Researcher: A phenylalanine on a glutamate-rich helix marks this site on the transcription factor CBF/NF-Y/archaeal histone domain-containing protein from Pentapetalae.

The target is: MVDNGGAGASGDDGGVKLEQDRLLPIANVGRIMKQILPPNSKISKEAKETIQECASEFISFVTGEASEKCRTERRKTVNGDDVCWAMEALGHYSFA

The starting nanobody is: EVQLVESGGGLVQPGRSLTLSCAASGFTFSSYGMGWYRQAPGKQRELVALIGSPLTLYADSVKGRFTISRDNAKNSIYLQMNSLRPEDTALYYCAKLGRLPDFGSAPRADYWGQGTQVTVSS

Here is the predicted structure of the unmutated complex.
């Protein structure tokens, strides 16, 4: 079943996109993580996938908050100020 | 057709607990973020909790007292509400959010349940 309720779904090809196509590229996630870790540390595939999913969900939430601000102000383009506003709003929530 | 049916509300004394349930149908449940919102009389609907995979998110006012959970096999989400306070009195709505990872999008009104009333009074 093709469901296009969120961003990232493609046209009418009838197929379901791979979940990886809806997430940040895993290689980029791994590269960022490796920059933080000590040189002899390793990162499991499961850890990379967990960070990938968390980061993608975080971006989705912040973008949704920024987009709502734009809609309320009758604007069409989310700008950096909207994102910063959304980041400050996060102080009213806790992630787990 | 998307349908969301809340249940479990009621009248309780402060300090007591309730569990809300939301049964969902008409969509691939496991592919979507879900949430609980509430609306007290004279106030705007506010976010209580969201659940994606792997993140959950709670409003600070309920953190540590409320727990959101989901059971994909039963197409349901739950809200365990402990240590209830009079200010938790509201109509509680189940909401279907965006397809994951679209976790925190503001839900449209046509993807809400009818709500279940929670009243906390001494």
């Amino acid at each position: 079943m093709v469901d296009n309720g969120g961003a990232g779904a493609s046209g009418d090809d009838g197929g379901v996109k791979l979940e990886q196509d809806r997430l940040l590229p895993i290689a980029n996630v791994g590269r960022i993580m490796k920059q933080i870790l000590p040189p002899n540390s390793k990162i499991s595939k499961e850890a990379k996938e967990t960070i990938q999913e968390c980061a993608s969900e975080f971006i989705s939430f912040v973008t949704g908050e920024a987009s709502e601000k734009c809609r309320t102000e009758r604007r069409k383009t989310v700008n950096g100020d909207d994102v910063c506003w959304a980041m400050e709003a996060l102080g009213h929530y806790s992630f787990a | 057709e998307v349908q969301l049916v809340e249940s479990g509300g009621g009248l309780v004394q402060p300090g007591r607990s309730l569990t809300l349930s939301c049964a969902a149908s008409g969509f691939t449940f496991s592919s979507y973020g879900m949430g609980w919102y509430r609306q007290a009389p004279g106030k705007q609907r506010e976010l209580v909790a969201l659940i994606g995979s792997p993140l959950t998110l709670y409003a600070d006012s309920v953190k540590g007292r409320f727990t959101i959970s989901r059971d994909n096999a039963k197409n349901s989400i739950y809200l365990q509400m402990n240590s209830l306070r009079p200010e938790d009195t509201a109509l509680y709505y189940c909401a279907k959010l965006g397809r994951l990872p679209d976790f925190g999008s503001a839900p449209r009104a046509d993807y809400w349940g009818q709500g279940t009333q929670v009243t906390v009074s001494s």

Modeller: All structures and binding effects here are computed predictions, not laboratory measurements. Numbering is sequential along each chain, with no antibody scheme. The binder's CDR2 pairs with the target strand at Ser94 and Ala96 and covers that phenylalanine, Phe61, while CDR3 reaches target Arg22. Each round alters the incumbent, the best binder so far.

Researcher: What do Phe27Tyr and Ser53Val do?

Modeller: The variant ranks lower than the start, which stays. Ser53 in CDR2 has a backbone hydrogen bond with target Glu57, while Phe27 in CDR1 has no stable contact. Valine may suit these acidic surroundings poorly, but the variant cannot be placed reliably, so the cause is uncertain.

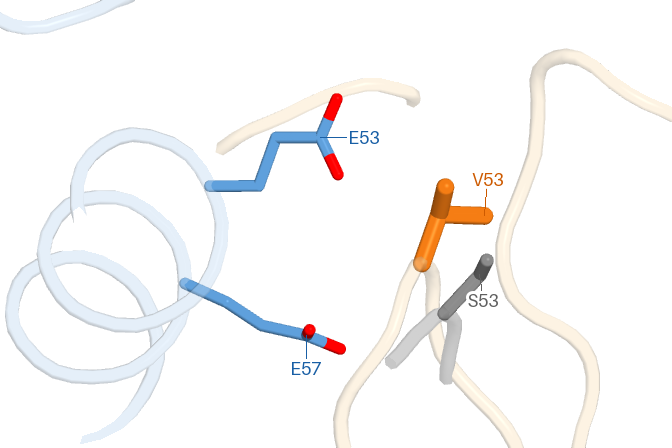
Ser53Val near target Glu53 and Glu57, with the old side chain gray, the new orange and target residues blue. In every panel, a dashed line is a polar contact in that particular model; the text counts only contacts that most of the models share.

Researcher: And Ser53Arg, Thr56Asn and Asp110Arg?

Modeller: The predicted effect is positive, and this becomes the incumbent. Arg53 forms salt bridges with target Glu19 and Glu53. Asn56 keeps the backbone pairing with target Ala96, and position 110 in CDR3 still has no regular partner. A long cation meeting acidic residues is the likeliest benefit, though no replacement is isolated.

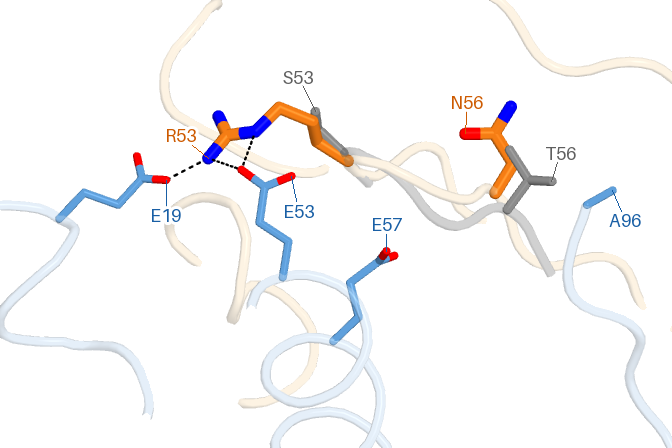
Ser53Arg and Thr56Asn with target Glu19, Glu53, Glu57 and Ala96.

Researcher: What about Lys96Ile, Pro101Val and Phe103Leu in CDR3?

Modeller: Predicted affinity is far lower. Pro101 rests against target Glu19, Leu23, Glu53 and Ser56, whereas valine only grazes Arg22. Leu103 loses the ring's contact with target Glu57, and position 96 stays outside the interface. The binder shifts and loses its bonds to target Arg22, suggesting that the rings help seat the loop.

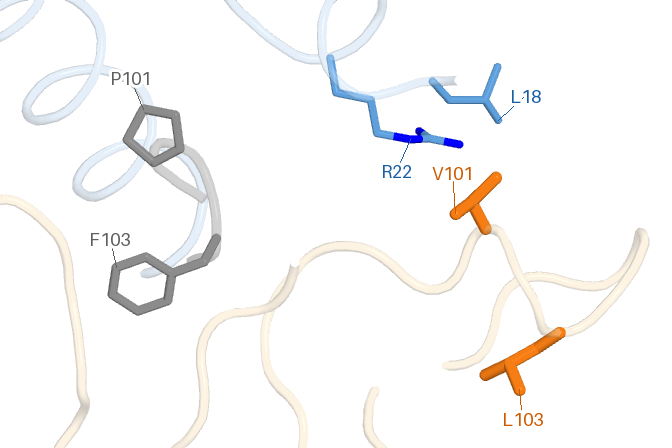
Pro101Val and Phe103Leu with target Leu18 and Arg22, the old binder overlaid on the new pose.

Researcher: How do Tyr32Phe, Pro54Gly and Ser105Thr fare?

Modeller: They are disfavored by the calculation. Gly54 trades proline's packing against target Glu53 and Cys54 for a backbone bond to Glu57, and binder Arg53 loses its bridge to target Glu53. Positions 32 and 105 lose only faint contacts. Glycine may leave CDR2 too flexible.

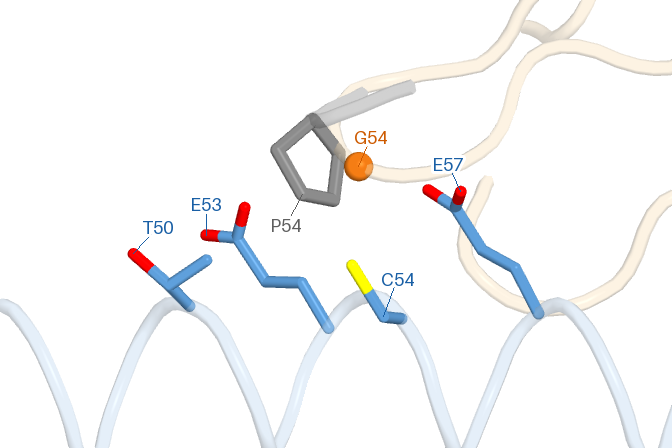
Pro54Gly with target Thr50, Glu53, Cys54 and Glu57.

Researcher: Leu55His with Arg110Asp?

Modeller: That ranks far lower, with no dependable binding geometry. Leu55 in CDR2 lies against target Cys54, Phe95 and Ala96, a nonpolar patch that polar histidine probably fits badly. Arg110 has no lasting contact, though reversing its charge could matter near an acidic target.

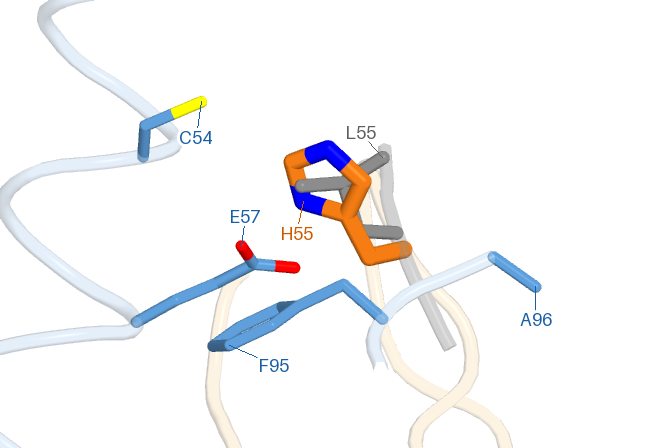
Leu55His with target Cys54, Glu57, Phe95 and Ala96.

Researcher: What follows from Leu57Val, Leu100Ile and Arg110Gln?

Modeller: The ranking is essentially unchanged, so the incumbent stays. Valine meets the same target aromatics as leucine: Phe61, Tyr93 and Phe95. Ile100 keeps the backbone bond to target Arg22, and position 110 remains unengaged. Similar aliphatic side chains seem tolerated at 57 and 100.

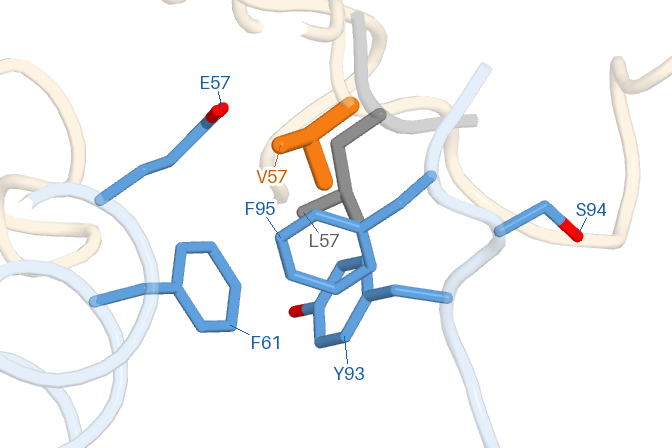
Leu57Val with target Phe61, Tyr93 and Phe95.

Researcher: And Phe27Met with Arg108Lys?

Modeller: The pair is inferior by the score. Neither position holds the target before or after, so direct contacts do not explain it. The binder moves, gaining a salt bridge from Arg110 to target Glu65 but losing Arg53's bridge to target Glu19 and Leu50's contact with target Phe61.

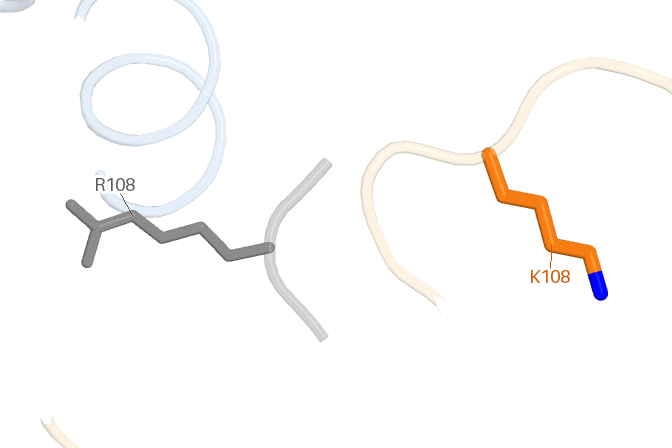
Arg108Lys, with the old binder overlaid on the new pose and no target residue close enough to draw.

Researcher: What of Tyr32Val, Arg99Leu and Arg110Asn?

Modeller: The predicted effect is negative. Leu99 in CDR3 replaces a like-charge encounter with target Arg22 by packing, which sounds helpful. However, the pose changes, and binder Leu50 and Pro101 leave target Phe61 and Leu23, respectively. Val32 loses a marginal contact with target Asp12 and Asp13, and Asn110 finds no partner. Removing an apparent repulsion need not improve the whole interface.

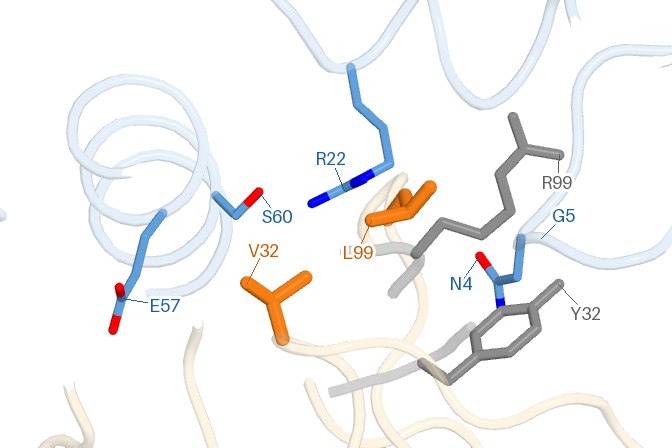
Arg99Leu and Tyr32Val with target Arg22, Glu57 and Ser60, the old binder overlaid on the new pose.

Researcher: Tyr32Asp, Pro101Ser and Tyr111Val?

Modeller: Predicted affinity is lower. Asp32 brings negative charge near target Glu19, and Ser101 gives up proline's packing to merely brush target Leu18. Position 111 stays off the interface. The binder shifts, breaking salt bridges to target Arg22 and Glu53. Repulsion and a looser CDR3 may both contribute.

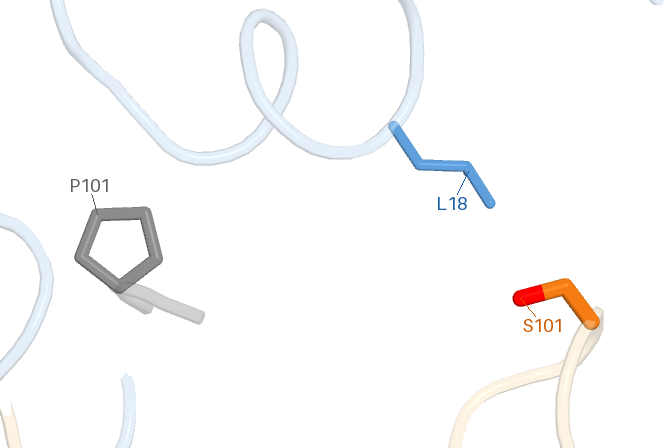
Pro101Ser with target Leu18, the old binder overlaid on the new pose.

Researcher: How about Asn56Thr and Gly104Lys?

Modeller: The calculation disfavors them. Thr56 keeps its backbone bond to target Ala96 and adds packing there, but Lys104 loses glycine's backbone bond to target Ser60. In the altered pose, binder Leu57 leaves target Tyr93. Glycine may permit a CDR3 shape that lysine resists.

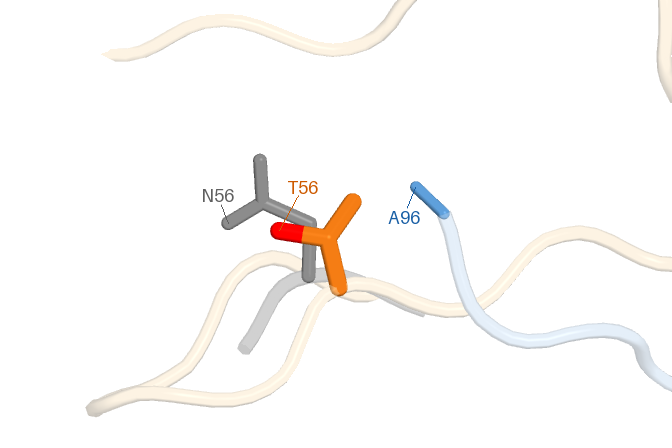
Asn56Thr with target Ala96.

Researcher: What do Asp102Glu and Ala109Pro give?

Modeller: They rank higher, and both join the incumbent. Glu102 retains the salt bridge with target Arg22 and, being one carbon longer, also leans on target Ser60. Binder Phe103 gains target Phe61 and Phe95, although Gly104 loses its backbone bond. Pro109, like alanine, has no stable contact but might stiffen CDR3, so either replacement could be responsible.

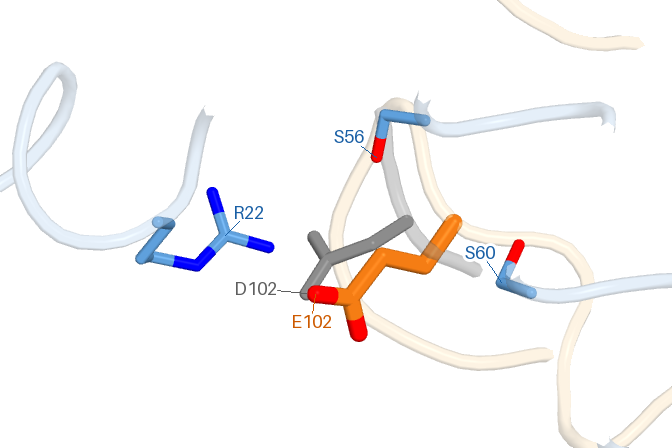
Asp102Glu with target Arg22, Ser56 and Ser60.

Researcher: And Arg53His with Arg99Ala?

Modeller: That is inferior by the score to the new incumbent. His53 offers target Glu53 a hydrogen bond in place of a salt bridge. Ala99 scarcely reaches target Arg22, where arginine provides packing and a backbone bond. Both shorter side chains plausibly give something up.

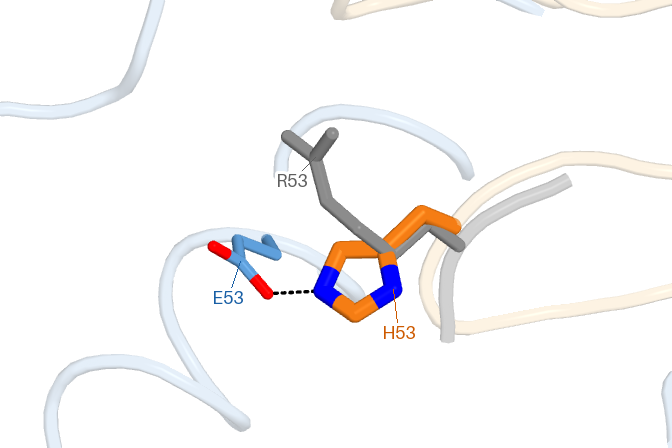
Arg53His with target Glu53, the old binder overlaid on the new pose.

Researcher: What happens with Asn56Thr, Arg99Glu and Pro101Leu?

Modeller: The predicted effect is strongly negative, even though Glu99 turns like-charge proximity into a salt bridge with target Arg22. Leu101 keeps target Leu23 and Glu53 but exchanges Ser56 for Glu57, and binder Glu102 leaves target Ser60. Thr56 preserves the backbone pairing. The contacts hardly explain so large a drop, but losing proline's rigidity might.

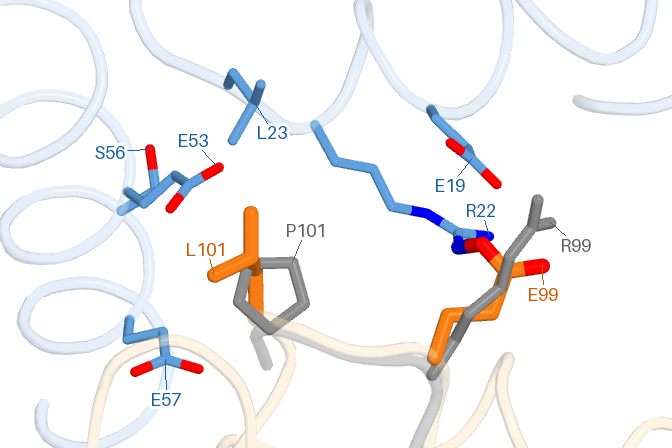
Pro101Leu and Arg99Glu with target Arg22, Leu23, Glu53, Ser56 and Glu57.

Researcher: Pro54His with Asn56Thr?

Modeller: This ranks far lower. His54 keeps proline's contacts with target Glu53 and Cys54, even adding a hydrogen bond to the former, and Thr56 stays paired. Yet binder Leu55 and Tyr58 leave target Ala96, and Leu100 loses its bond to target Arg22. Proline may matter for positioning its neighbors.

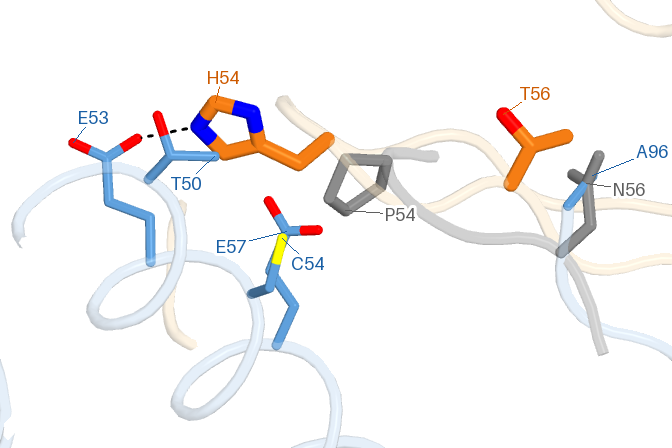
Pro54His and Asn56Thr with target Glu53, Cys54 and Ala96.

Researcher: How do Asn56Tyr, Leu100Gln and Pro107Asn compare?

Modeller: Their predicted affinity is lower. Tyr56 adds packing against target Ala96, and Gln100 adds contacts with target Leu23 and Glu53. But Pro107 in CDR3 lies along target Gly64, Glu65 and Glu68, where asparagine only bonds to the glycine's backbone. CDR2 also loses backbone bonds to target Glu57. These losses apparently outweigh the gains.

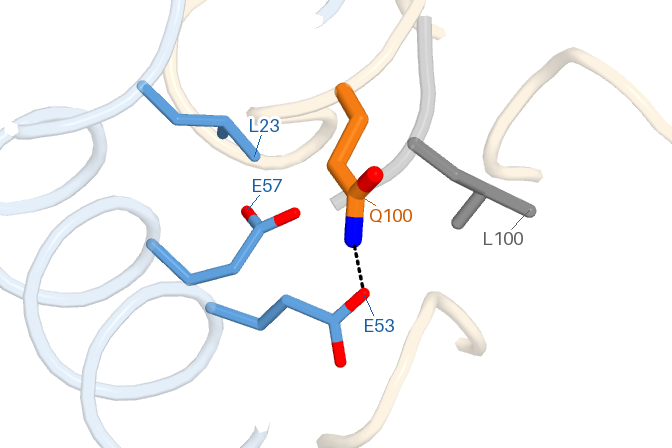
Leu100Gln with target Leu23, Glu53 and Glu57, the old binder overlaid on the new pose.

Researcher: And Asn56Ile, Phe103Thr and Ala106Leu?

Modeller: They are heavily disfavored by the calculation. Phe103 spans target Glu57, Phe61 and Phe95, with a backbone bond to Ser60. Threonine keeps only Phe61, and the binder shifts. Ile56 still pairs with target Ala96, and Leu106 still meets target Phe61, so the missing aromatic ring is the leading suspect.

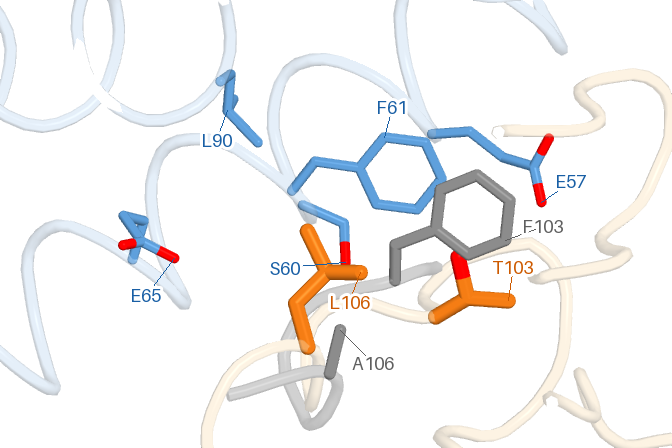
Phe103Thr and Ala106Leu with target Glu57, Ser60 and Phe61, the old binder overlaid on the new pose.

Researcher: What about Pro54Arg and Arg108Ala?

Modeller: The pair is far inferior by the score. Arg54 gains a salt bridge with target Glu53, but neighboring Arg53 loses its own as the pose moves. Ala108 gives up arginine's packing against target Glu68 and Arg71 in this incumbent, along with a possible repulsion. The new cation seems merely to take over an existing partner, at the cost of the proline.

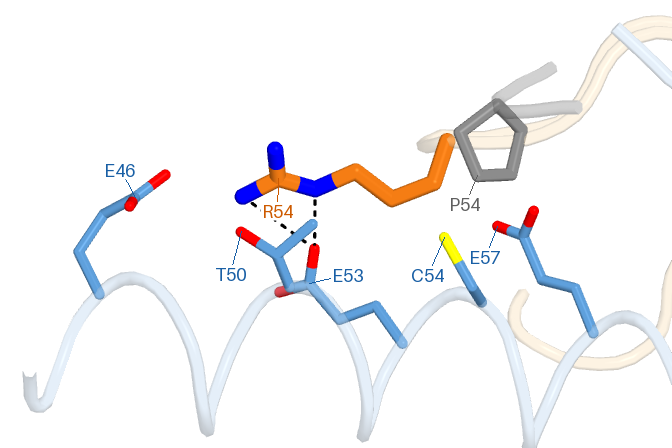
Pro54Arg with target Thr50, Glu53, Cys54 and Glu57.

Researcher: Leu55Phe, Leu57Asn and Arg99Lys?

Modeller: Predicted affinity is much lower, and no trustworthy pose emerges. Phe55 may crowd leucine's place against target Cys54, Phe95 and Ala96, while Asn57 would put a polar amide among the target's aromatics. Lys99 keeps the positive charge, but its contact with target Arg22 cannot be judged.

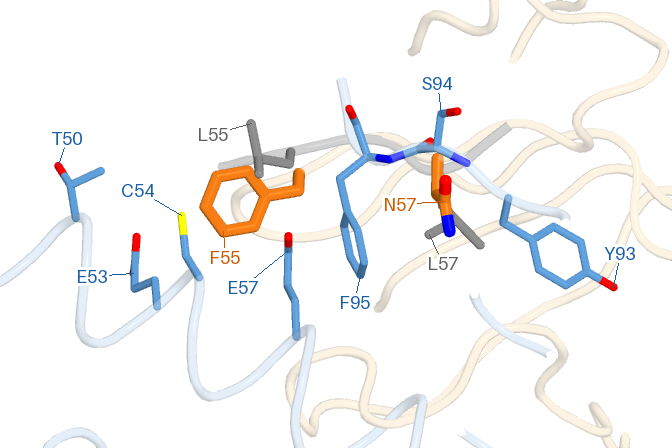
Leu55Phe and Leu57Asn with target Cys54, Tyr93 and Phe95, the variant overlaid on the earlier pose.

Researcher: Which design is best overall?

Modeller: The one carrying Ser53Arg, Thr56Asn, Asp102Glu, Ala109Pro and Asp110Arg. It ranks far higher than the start, with moderate confidence in its predicted interface.

Its sequence is: EVQLVESGGGLVQPGRSLTLSCAASGFTFSSYGMGWYRQAPGKQRELVALIGRPLNLYADSVKGRFTISRDNAKNSIYLQMNSLRPEDTALYYCAKLGRLPEFGSAPRPRYWGQGTQVTVSS

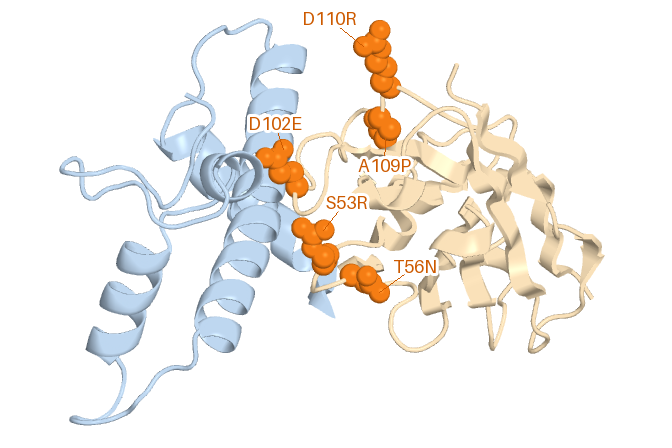
The final complex, with the target pale blue, the binder pale orange and side chains that differ from the start as orange spheres.

Researcher: So what does this target want from a binder?

Modeller: Replacements come in groups, so individual roles are inferred. The predictions favor nonpolar cover for target Phe61, Tyr93 and Phe95: binder leucines at 47, 50 and 55, leucine or valine at 57, and phenylalanine at 103. Binder positions 56, 58 and 60 pair through the backbone with target Ala96, Ser94 and His92. Long, complementary side chains are favored alongside, with Arg53 facing target Glu53 and Glu102 facing target Arg22, against which binder Arg99 also rests.

The predictions also favor keeping prolines at 54, 101 and, less certainly, 107. They disfavor polar residues at 55 or 57, a smaller side chain at 103, and trading a loop's shape for an extra hydrogen bond or salt bridge.